# Nanobody mutations at an 8-oxo-dGTP diphosphatase interface

The target was 8-oxo-dGTP diphosphatase from Fodinicurvataceae.

Target sequence: MIDFDAPEPGRDYVKRPGSYAIAFKPGSGLLLVETRDGWEIPGGGIEPGETGEQALARELLEETGYRLVEARPLVCVRQWLTKPVEGKFFHKYATFYQVALEDSGHPPSEAGHRPFWGSPAEAYGRMAESSHEWILGLVVERLLEKLRAA

Starting nanobody, numbered sequentially along the chain: QVQLQESGGGLVQAGGSLRLSCAASERIFREYDIGWFRQAPGREREFLAQIKFVFGGTYYAESVKDRTTISRDNAKNTVYLEMNNLNADDTGIYFCAATPNFNPDRIAYYHYWGQGTQVTVSS

Folding the sequences together gives this model.
């Protein structure tokens, strides 16, 4: 399991499991979210009492307005966050899923997140987090499917 | 198991050139950015150059950018470092290393390291 970035000496980190959605739409590209810190793969932290797929469904609806239909796990990674979130530094445990989506008929509800379909090649170099950038690189190089074959 | 293996070191005359090879496993070569570092006697490892697995983007340390080229050969799963106009300060152990992270010059971000190859520049 890849562990992205590195911990700073003497800093306390909190473990944060999370679920992230890789969604393709032929002719439109990859589902992404623009934030103040750069572009992200949609997803987020698993809340107490949720499964990984329940968190994925909730985050997708909140950030993108899409409803999760099907999810298949592709890869799990860890990442030492370099910026605090809500006053805490996280050591993320991220599962990336390939997903099928449908329009919920509702707009996204999370402020500061702007969903869009984008070209993976144009997104490469613009992702806010190293793990998301690495996923984009695999998409561009058509290596993501090879993770499933292993 | 060896993931990265350097070769091409040895004795070089001042003013000469070097060409080092980093043979990588298929997985490392296809999924990781590969960089070169060096370590002079009694000094810390310093970043020289990196080449990305996506689009072949390159990054160079300012101190060597005018005489250094990093490249990749996809058929051989190999990354090369070429450096010209060598001097005694270029003597040291040269390492290739691989990272999934996007900051090219942070040594702590490199997950795989070769064993190193000695380069000695004589006057």
């Amino acid at each position: 399991m890849i562990d992205f970035d590195a911990p700073e000496p003497g800093r306390d980190y909190v473990k944060r499991p999370g679920s992230y959605a890789i969604a393709f739409k032929p002719g439109s590209g990859l589902l992404l979210v623009e934030t103040r810190d750069g572009w992200e793969i949609p997803g987020g932290g698993i809340e107490p009492g949720e499964t990984g797929e329940q968190a994925l469904a909730r985050e997708l609806l909140e950030e993108t307005g899409y409803r999760l239909v099907e999810a298949r796990p592709l890869v799990c990674v860890r990442q030492w966050l370099t910026k605090p979130v809500e006053g805490k530094f996280f050591h993320k445990y991220a599962t990336f899923y390939q997903v099928a989506l449908e329009d919920s008929g509702h707009p996204p509800s999370e402020a500061g997140h702007r969903p869009f379909w984008g070209s993976p090649a144009e997104a490469y170099g613009r992702m806010a987090e190293s793990s998301h950038e690495w996923i984009l690189g695999l998409v561009v190089e058509r290596l993501l499917e090879k993770l499933r074959a292993a | 198991q060896v993931q990265l293996q350097e070769s091409g070191g040895g004795l070089v005359q001042a003013g000469g050139s070097l060409r080092l090879s980093c043979a990588a496993s298929e997985r490392i070569f296809r999924e990781y950015d590969i960089g070169w570092f060096r370590q002079a006697p009694g000094r810390e490892r310093e970043f020289l150059a990196q080449i990305k697995f996506v689009f072949g983007g390159t990054y160079y340390a300012e101190s060597v950018k005018d005489r250094t080229t990093i490249s990749r050969d996809n058929a051989k799963n190999t990354v090369y470092l070429e450096m010209n106009n060598l001097n005694a300060d270029d003597t040291g152990i040269y390492f290739c290393a691989a990272t999934p992270n996007f900051n090219p010059d942070r040594i702590a971000y490199y997950h795989y390291w070769g064993q190193g190859t000695q380069v000695t520049v004589s006057s």

All structures and outcomes here were computed rather than measured, and remain plausible but untested predictions.

## The CDR3 loop

In the first step, F102→H in the binder's CDR3 left predicted binding about the same. The phenylalanine had rested against target E129, S130 and E133. Histidine kept only E133 of these, but touched and hydrogen-bonded to target Y124, while binder N101 gained hydrogen bonds to target D5 and S130. The new polar contacts may have merely offset the lost packing, and the starting design remained the baseline.

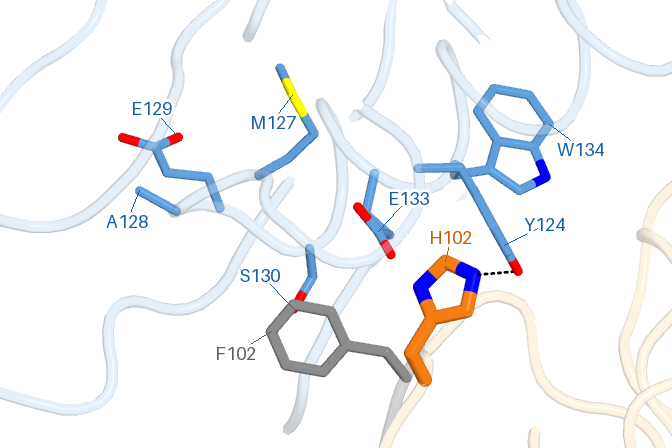
F102→H, with the old side chain in gray, the new one in orange and target residues, including Y124, E129, S130 and E133, in blue. Only one of the repeated predictions is pictured each time, with dashes for its possible hydrogen bonds; a bond that most other predictions lack is treated as absent in the text.

Combining P100→S, N101→F and F102→Y gave a large predicted loss. In the baseline, P100 lay against target I2 and F4, and N101 touched F4 and hydrogen-bonded to the backbone of target D5. The variant could not be placed reliably on the target, so its contacts were unknown. Replacing a rigid proline and a small polar residue may have disrupted the fit to the target's N-terminal segment, but no single mutation could be blamed. None was kept.

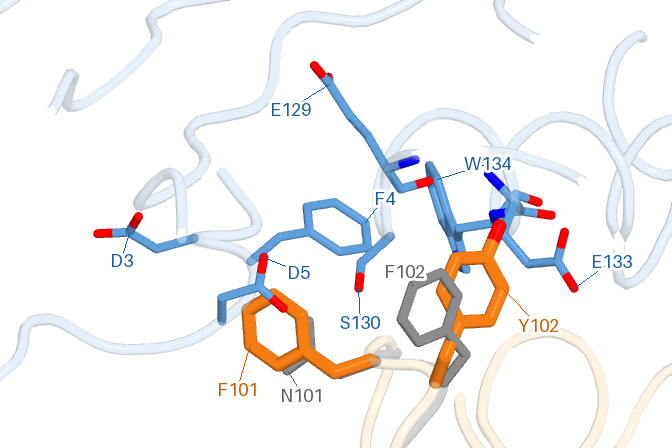
N101→F and F102→Y, with the variant laid onto the baseline's pose, near target D3, F4, D5, S130 and E133.

A variant carrying F102→L, R106→N and Y109→K was expected to be a much weaker binder and was set aside. L102 still met target S130 and E133, but N106 lost the arginine's salt bridge to target E8. K109 exchanged the tyrosine's packing against target D5 and A6 for a salt bridge to D5. Elsewhere, binder H111 lost its hydrogen bond to the backbone of target D3, and binder R30 left target L143 to pair with E141 and E145. The new charge pairs apparently did not make up for the losses.

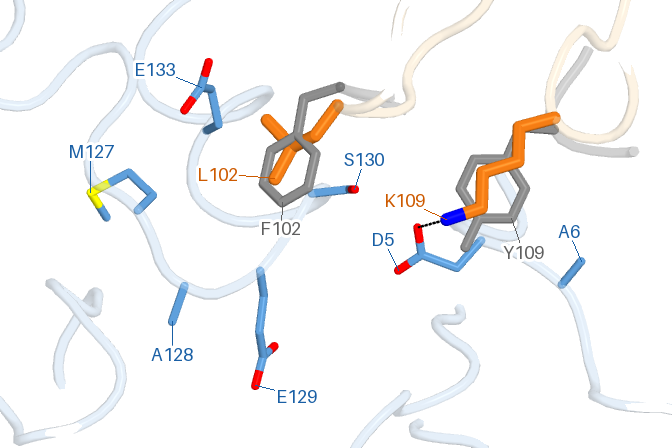
F102→L and Y109→K, shown with target D5, A6, E129, S130 and E133.

On its own, R106→F was predicted to weaken binding sharply. The salt bridge to target E8 disappeared, the ring found no lasting partner, and binder R30 again shifted to target E141 and E145. Both variants lacking the arginine fared badly, which suggested that a positive charge was useful near this acidic stretch of the target. The baseline kept R106.

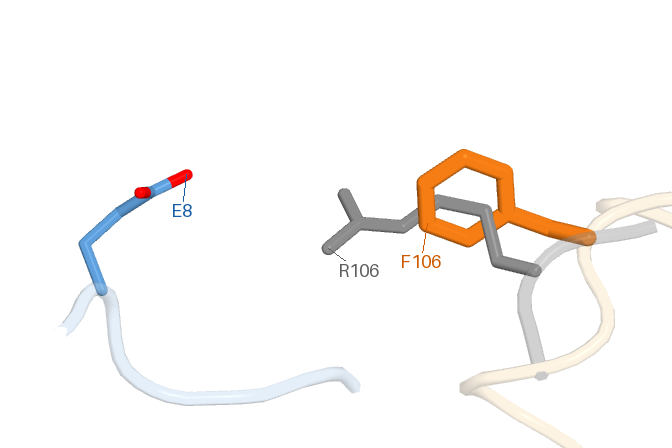
R106→F, shown with target E8.

## CDR1 and CDR3 along the target's helices and N-terminus

The CDR1 mutation E31→M was expected to enhance affinity, and it entered the baseline. Glutamate had touched target L138 and formed a backbone hydrogen bond with target W134. Methionine preserved both contacts and also reached target L143, K146 and L147. A flexible, nonpolar side chain probably suited this leucine-rich helical surface better than a carboxylate, which is costly to remove from water.

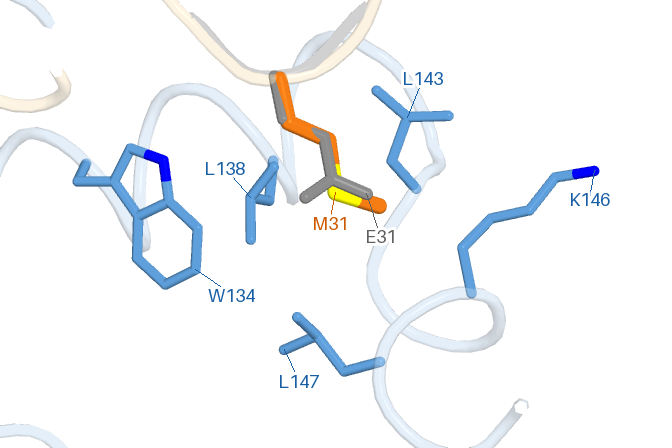
E31→M among target W134, L138, L143, K146 and L147.

With M31 in place, F102→P brought a predicted gain and was also carried forward. Proline stayed against target S130 and E133, gave up E129 and added nothing new, so the contacts alone did not explain the result. Because proline restricts the backbone, it may have held CDR3 in a shape suited to binding. Like the earlier histidine, it suggested that the phenyl ring was dispensable.

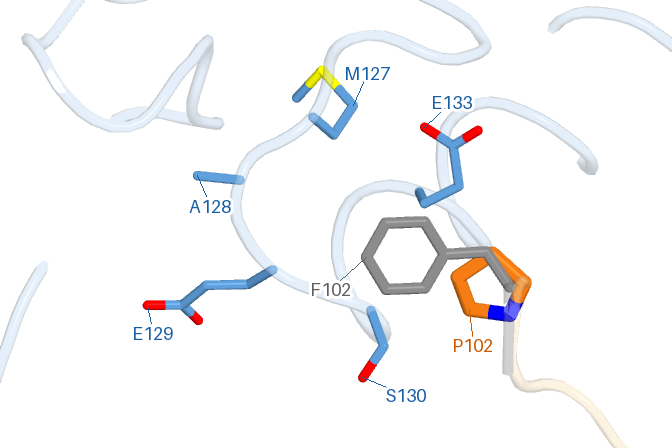
F102→P beside target E129, S130 and E133.

Predicted affinity was essentially unchanged by H111→Q in CDR3. Histidine had both leaned on target D3 and hydrogen-bonded to its backbone, whereas glutamine retained only the bond. Either side chain can donate a hydrogen bond, and the additional packing seemed to matter little. H111 stayed in the baseline.

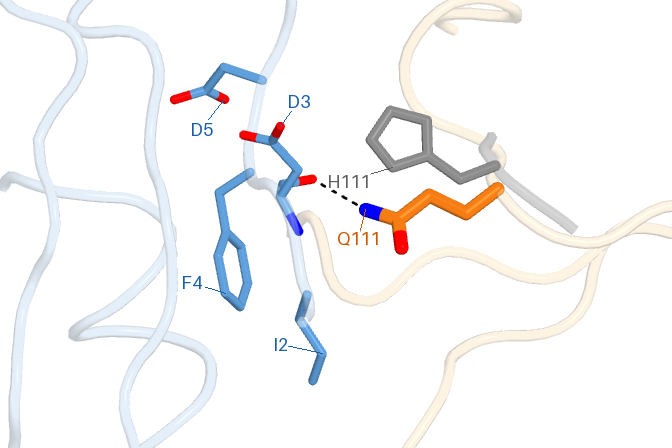
H111→Q alongside target I2, D3, F4 and D5.

The next step, M31→G, was expected to reduce affinity and was not adopted. The backbone hydrogen bond with target W134 survived, since it needed no side chain from the binder, but the contacts with target L138, K146 and L147 vanished. This implied that side-chain packing at position 31 contributed in its own right, although glycine may also have loosened the loop.

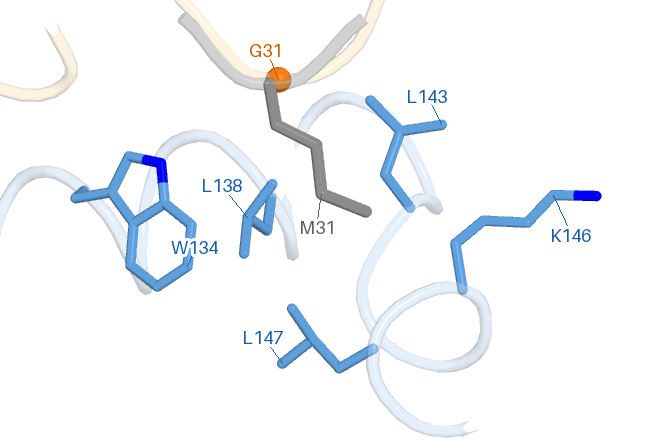
M31→G, shown with target W134, L138, L143, K146 and L147.

## CDR2 and the neighboring loops

In CDR2, F55→V made no appreciable difference to predicted binding. The smaller valine lost the ring's contact with target V140 but maintained the backbone hydrogen bond with target E141. The aromatic side chain therefore appeared to contribute little, and with no advantage to the change, F55 was retained.

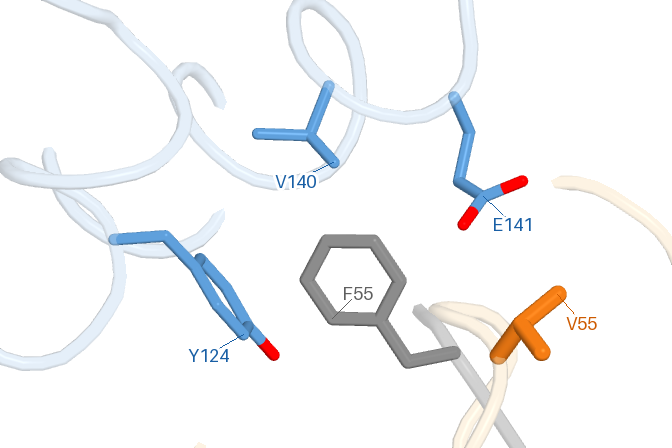
F55→V near target Y124, V140 and E141.

Together, M31→L, G57→L and N101→S, one in each CDR, were predicted to strengthen binding, and all three joined the baseline. L31 kept the backbone bond with target W134 and the contact with L147, but not those with L138 and K146. L57 only grazed target Y124, where glycine had made no stable contact. S101 gave up the asparagine's packing against target F4 while preserving hydrogen bonds to the backbone and side chain of target D5.

Elsewhere, binder H111 gained a hydrogen bond to the D5 backbone, while binder F53 and P100 lost contact with target E141 and W134, respectively. The smaller serine might have let CDR3 settle against the N-terminal segment, but the contacts offered no clear explanation, and the gain could not be assigned to any one mutation.

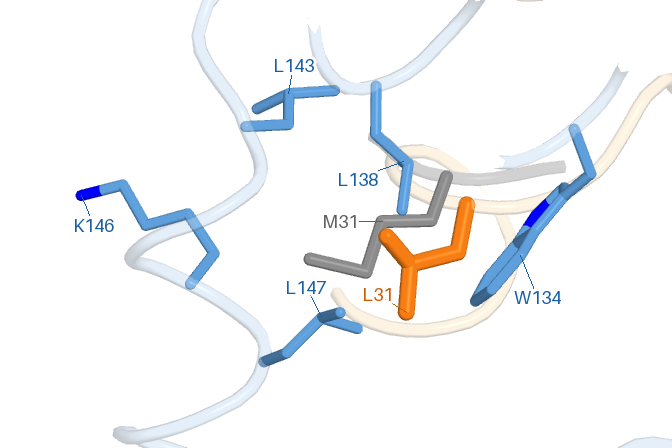
M31→L among target W134, L138, L143, K146 and L147.

The CDR1 variant R27→K was expected to bind about as well as this baseline. Arginine had only brushed target I2 and A150, and lysine made no persistent contact. Exchanging one positive side chain for another at the rim of the interface probably disturbed little, and R27 remained.

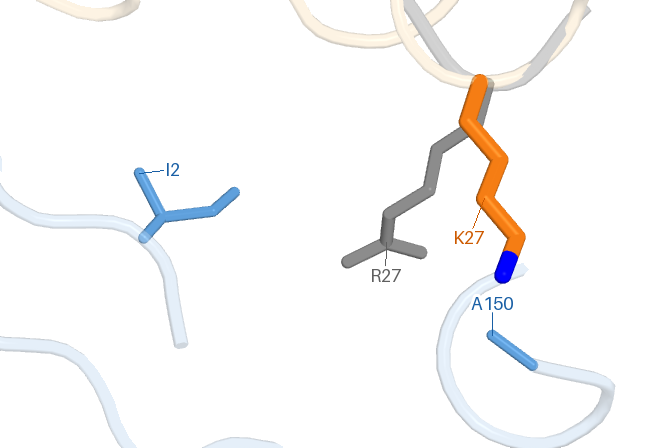
R27→K, shown with target I2 and A150.

A large predicted loss followed F53→N in CDR2. The phenylalanine had sat against target W134, G137, L138 and L143, a nonpolar patch where the glycine likely left room for a ring to approach the helix. The shorter, polar asparagine held none of these contacts. Binder V54 and F55 also lost their interactions with target E141, and new packing of binder F55 against target A121 and binder L57 against target Y124 did not compensate. F53 appeared to anchor the loop and was kept.

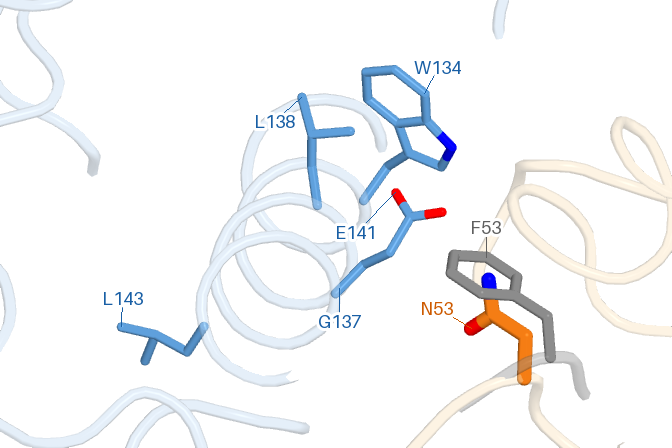
F53→N facing target W134, G137, L138, E141 and L143.

## The N-terminal segment and the helical face

H111→Q was tried again on the updated baseline, with no clear change in predicted affinity. Histidine now hydrogen-bonded to the backbones of both target D3 and D5 and rested against D3, while glutamine kept only the D3 bond. This tolerance suggested that the D5 bond was not the main source of the gain seen when it first appeared. The mutation was not carried forward.

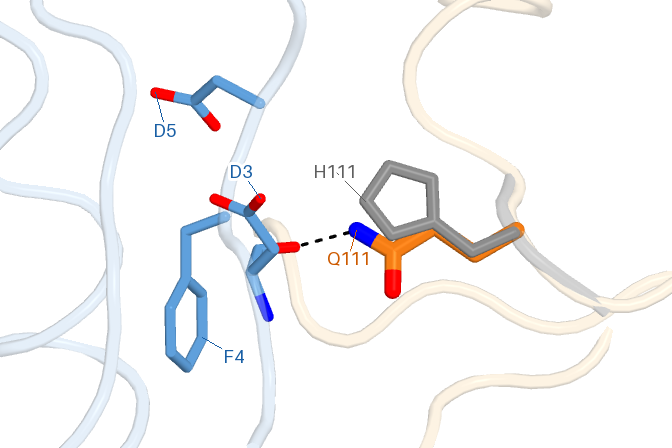
H111→Q beside target D3, F4 and D5.

The combination of V54→S, P100→S and Y109→L was expected to reduce affinity greatly and was discarded. In the baseline, V54 contacted target Y124, G137 and E141, P100 met target I2 and F4, and Y109 lay over target D5 and A6. No trustworthy binding arrangement emerged for the variant, possibly because packing was weakened at the helices and the N-terminal segment at once. Both variants that could not be placed contained P100→S, which cast suspicion on that mutation, but it was never tested alone.

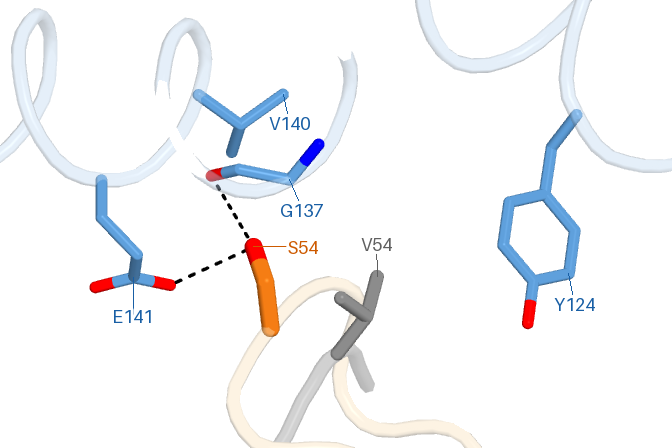
V54→S, shown with target Y124, G137, V140 and E141.

With L31→D, the nanobody was expected to be a far weaker binder, so leucine stayed. Aspartate preserved the backbone bond with target W134 but touched L138 in place of L147. CDR2 contacts shifted too, with binder F53 losing target L143 and gaining E141. A short, charged side chain was probably a poor match for the target's leucines, in line with the earlier advantage of methionine over glutamate.

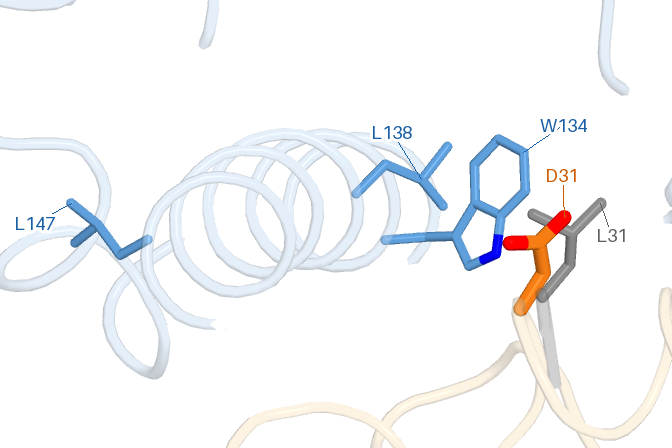
L31→D near target W134, L138 and L147.

## The whole interface

The best design carried E31→L (by way of methionine), G57→L, N101→S and F102→P. It was expected to be a much stronger binder than the starting nanobody, and its interface was modelled with confidence.

Final sequence: QVQLQESGGGLVQAGGSLRLSCAASERIFRLYDIGWFRQAPGREREFLAQIKFVFGLTYYAESVKDRTTISRDNAKNTVYLEMNNLNADDTGIYFCAATPSPNPDRIAYYHYWGQGTQVTVSS

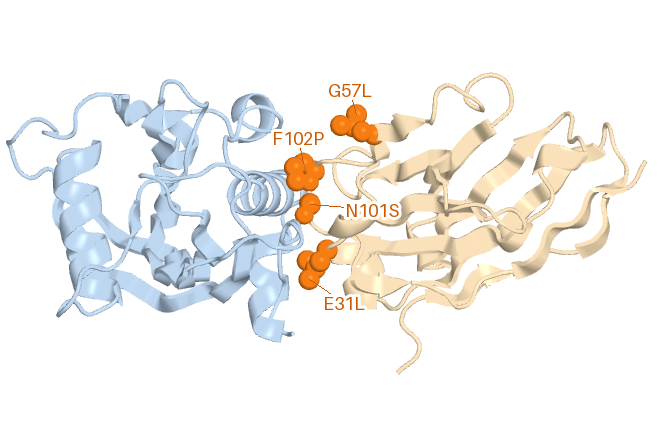
The final complex, with the target in pale blue, the binder in pale orange and the side chains that differ from the start as orange spheres.

On the target's helical face, the predictions favored nonpolar side chains. These were phenylalanine at binder position 53, against target W134, G137, L138 and L143, and methionine or leucine at binder position 31, reaching target L147. Proline was preferred at binder position 102, beside target S130 and E133. Binder positions 27, 55 and 111 tolerated the substitutions tried, with the latter two each keeping a hydrogen bond.

Along the target's N-terminal segment, the favored design combined packing from binder P100 and Y109 with hydrogen bonds from polar side chains at positions 101 and 111. Support for binder P100, Y109 and V54, as for S101 and L57, came only from combined mutations. Arginine was favored at binder position 106, although its salt bridge to target E8 was not among the final design's contacts. The predictions argued against an acidic residue or glycine at binder position 31, a small polar residue at 53, and giving up the positive charge at 106.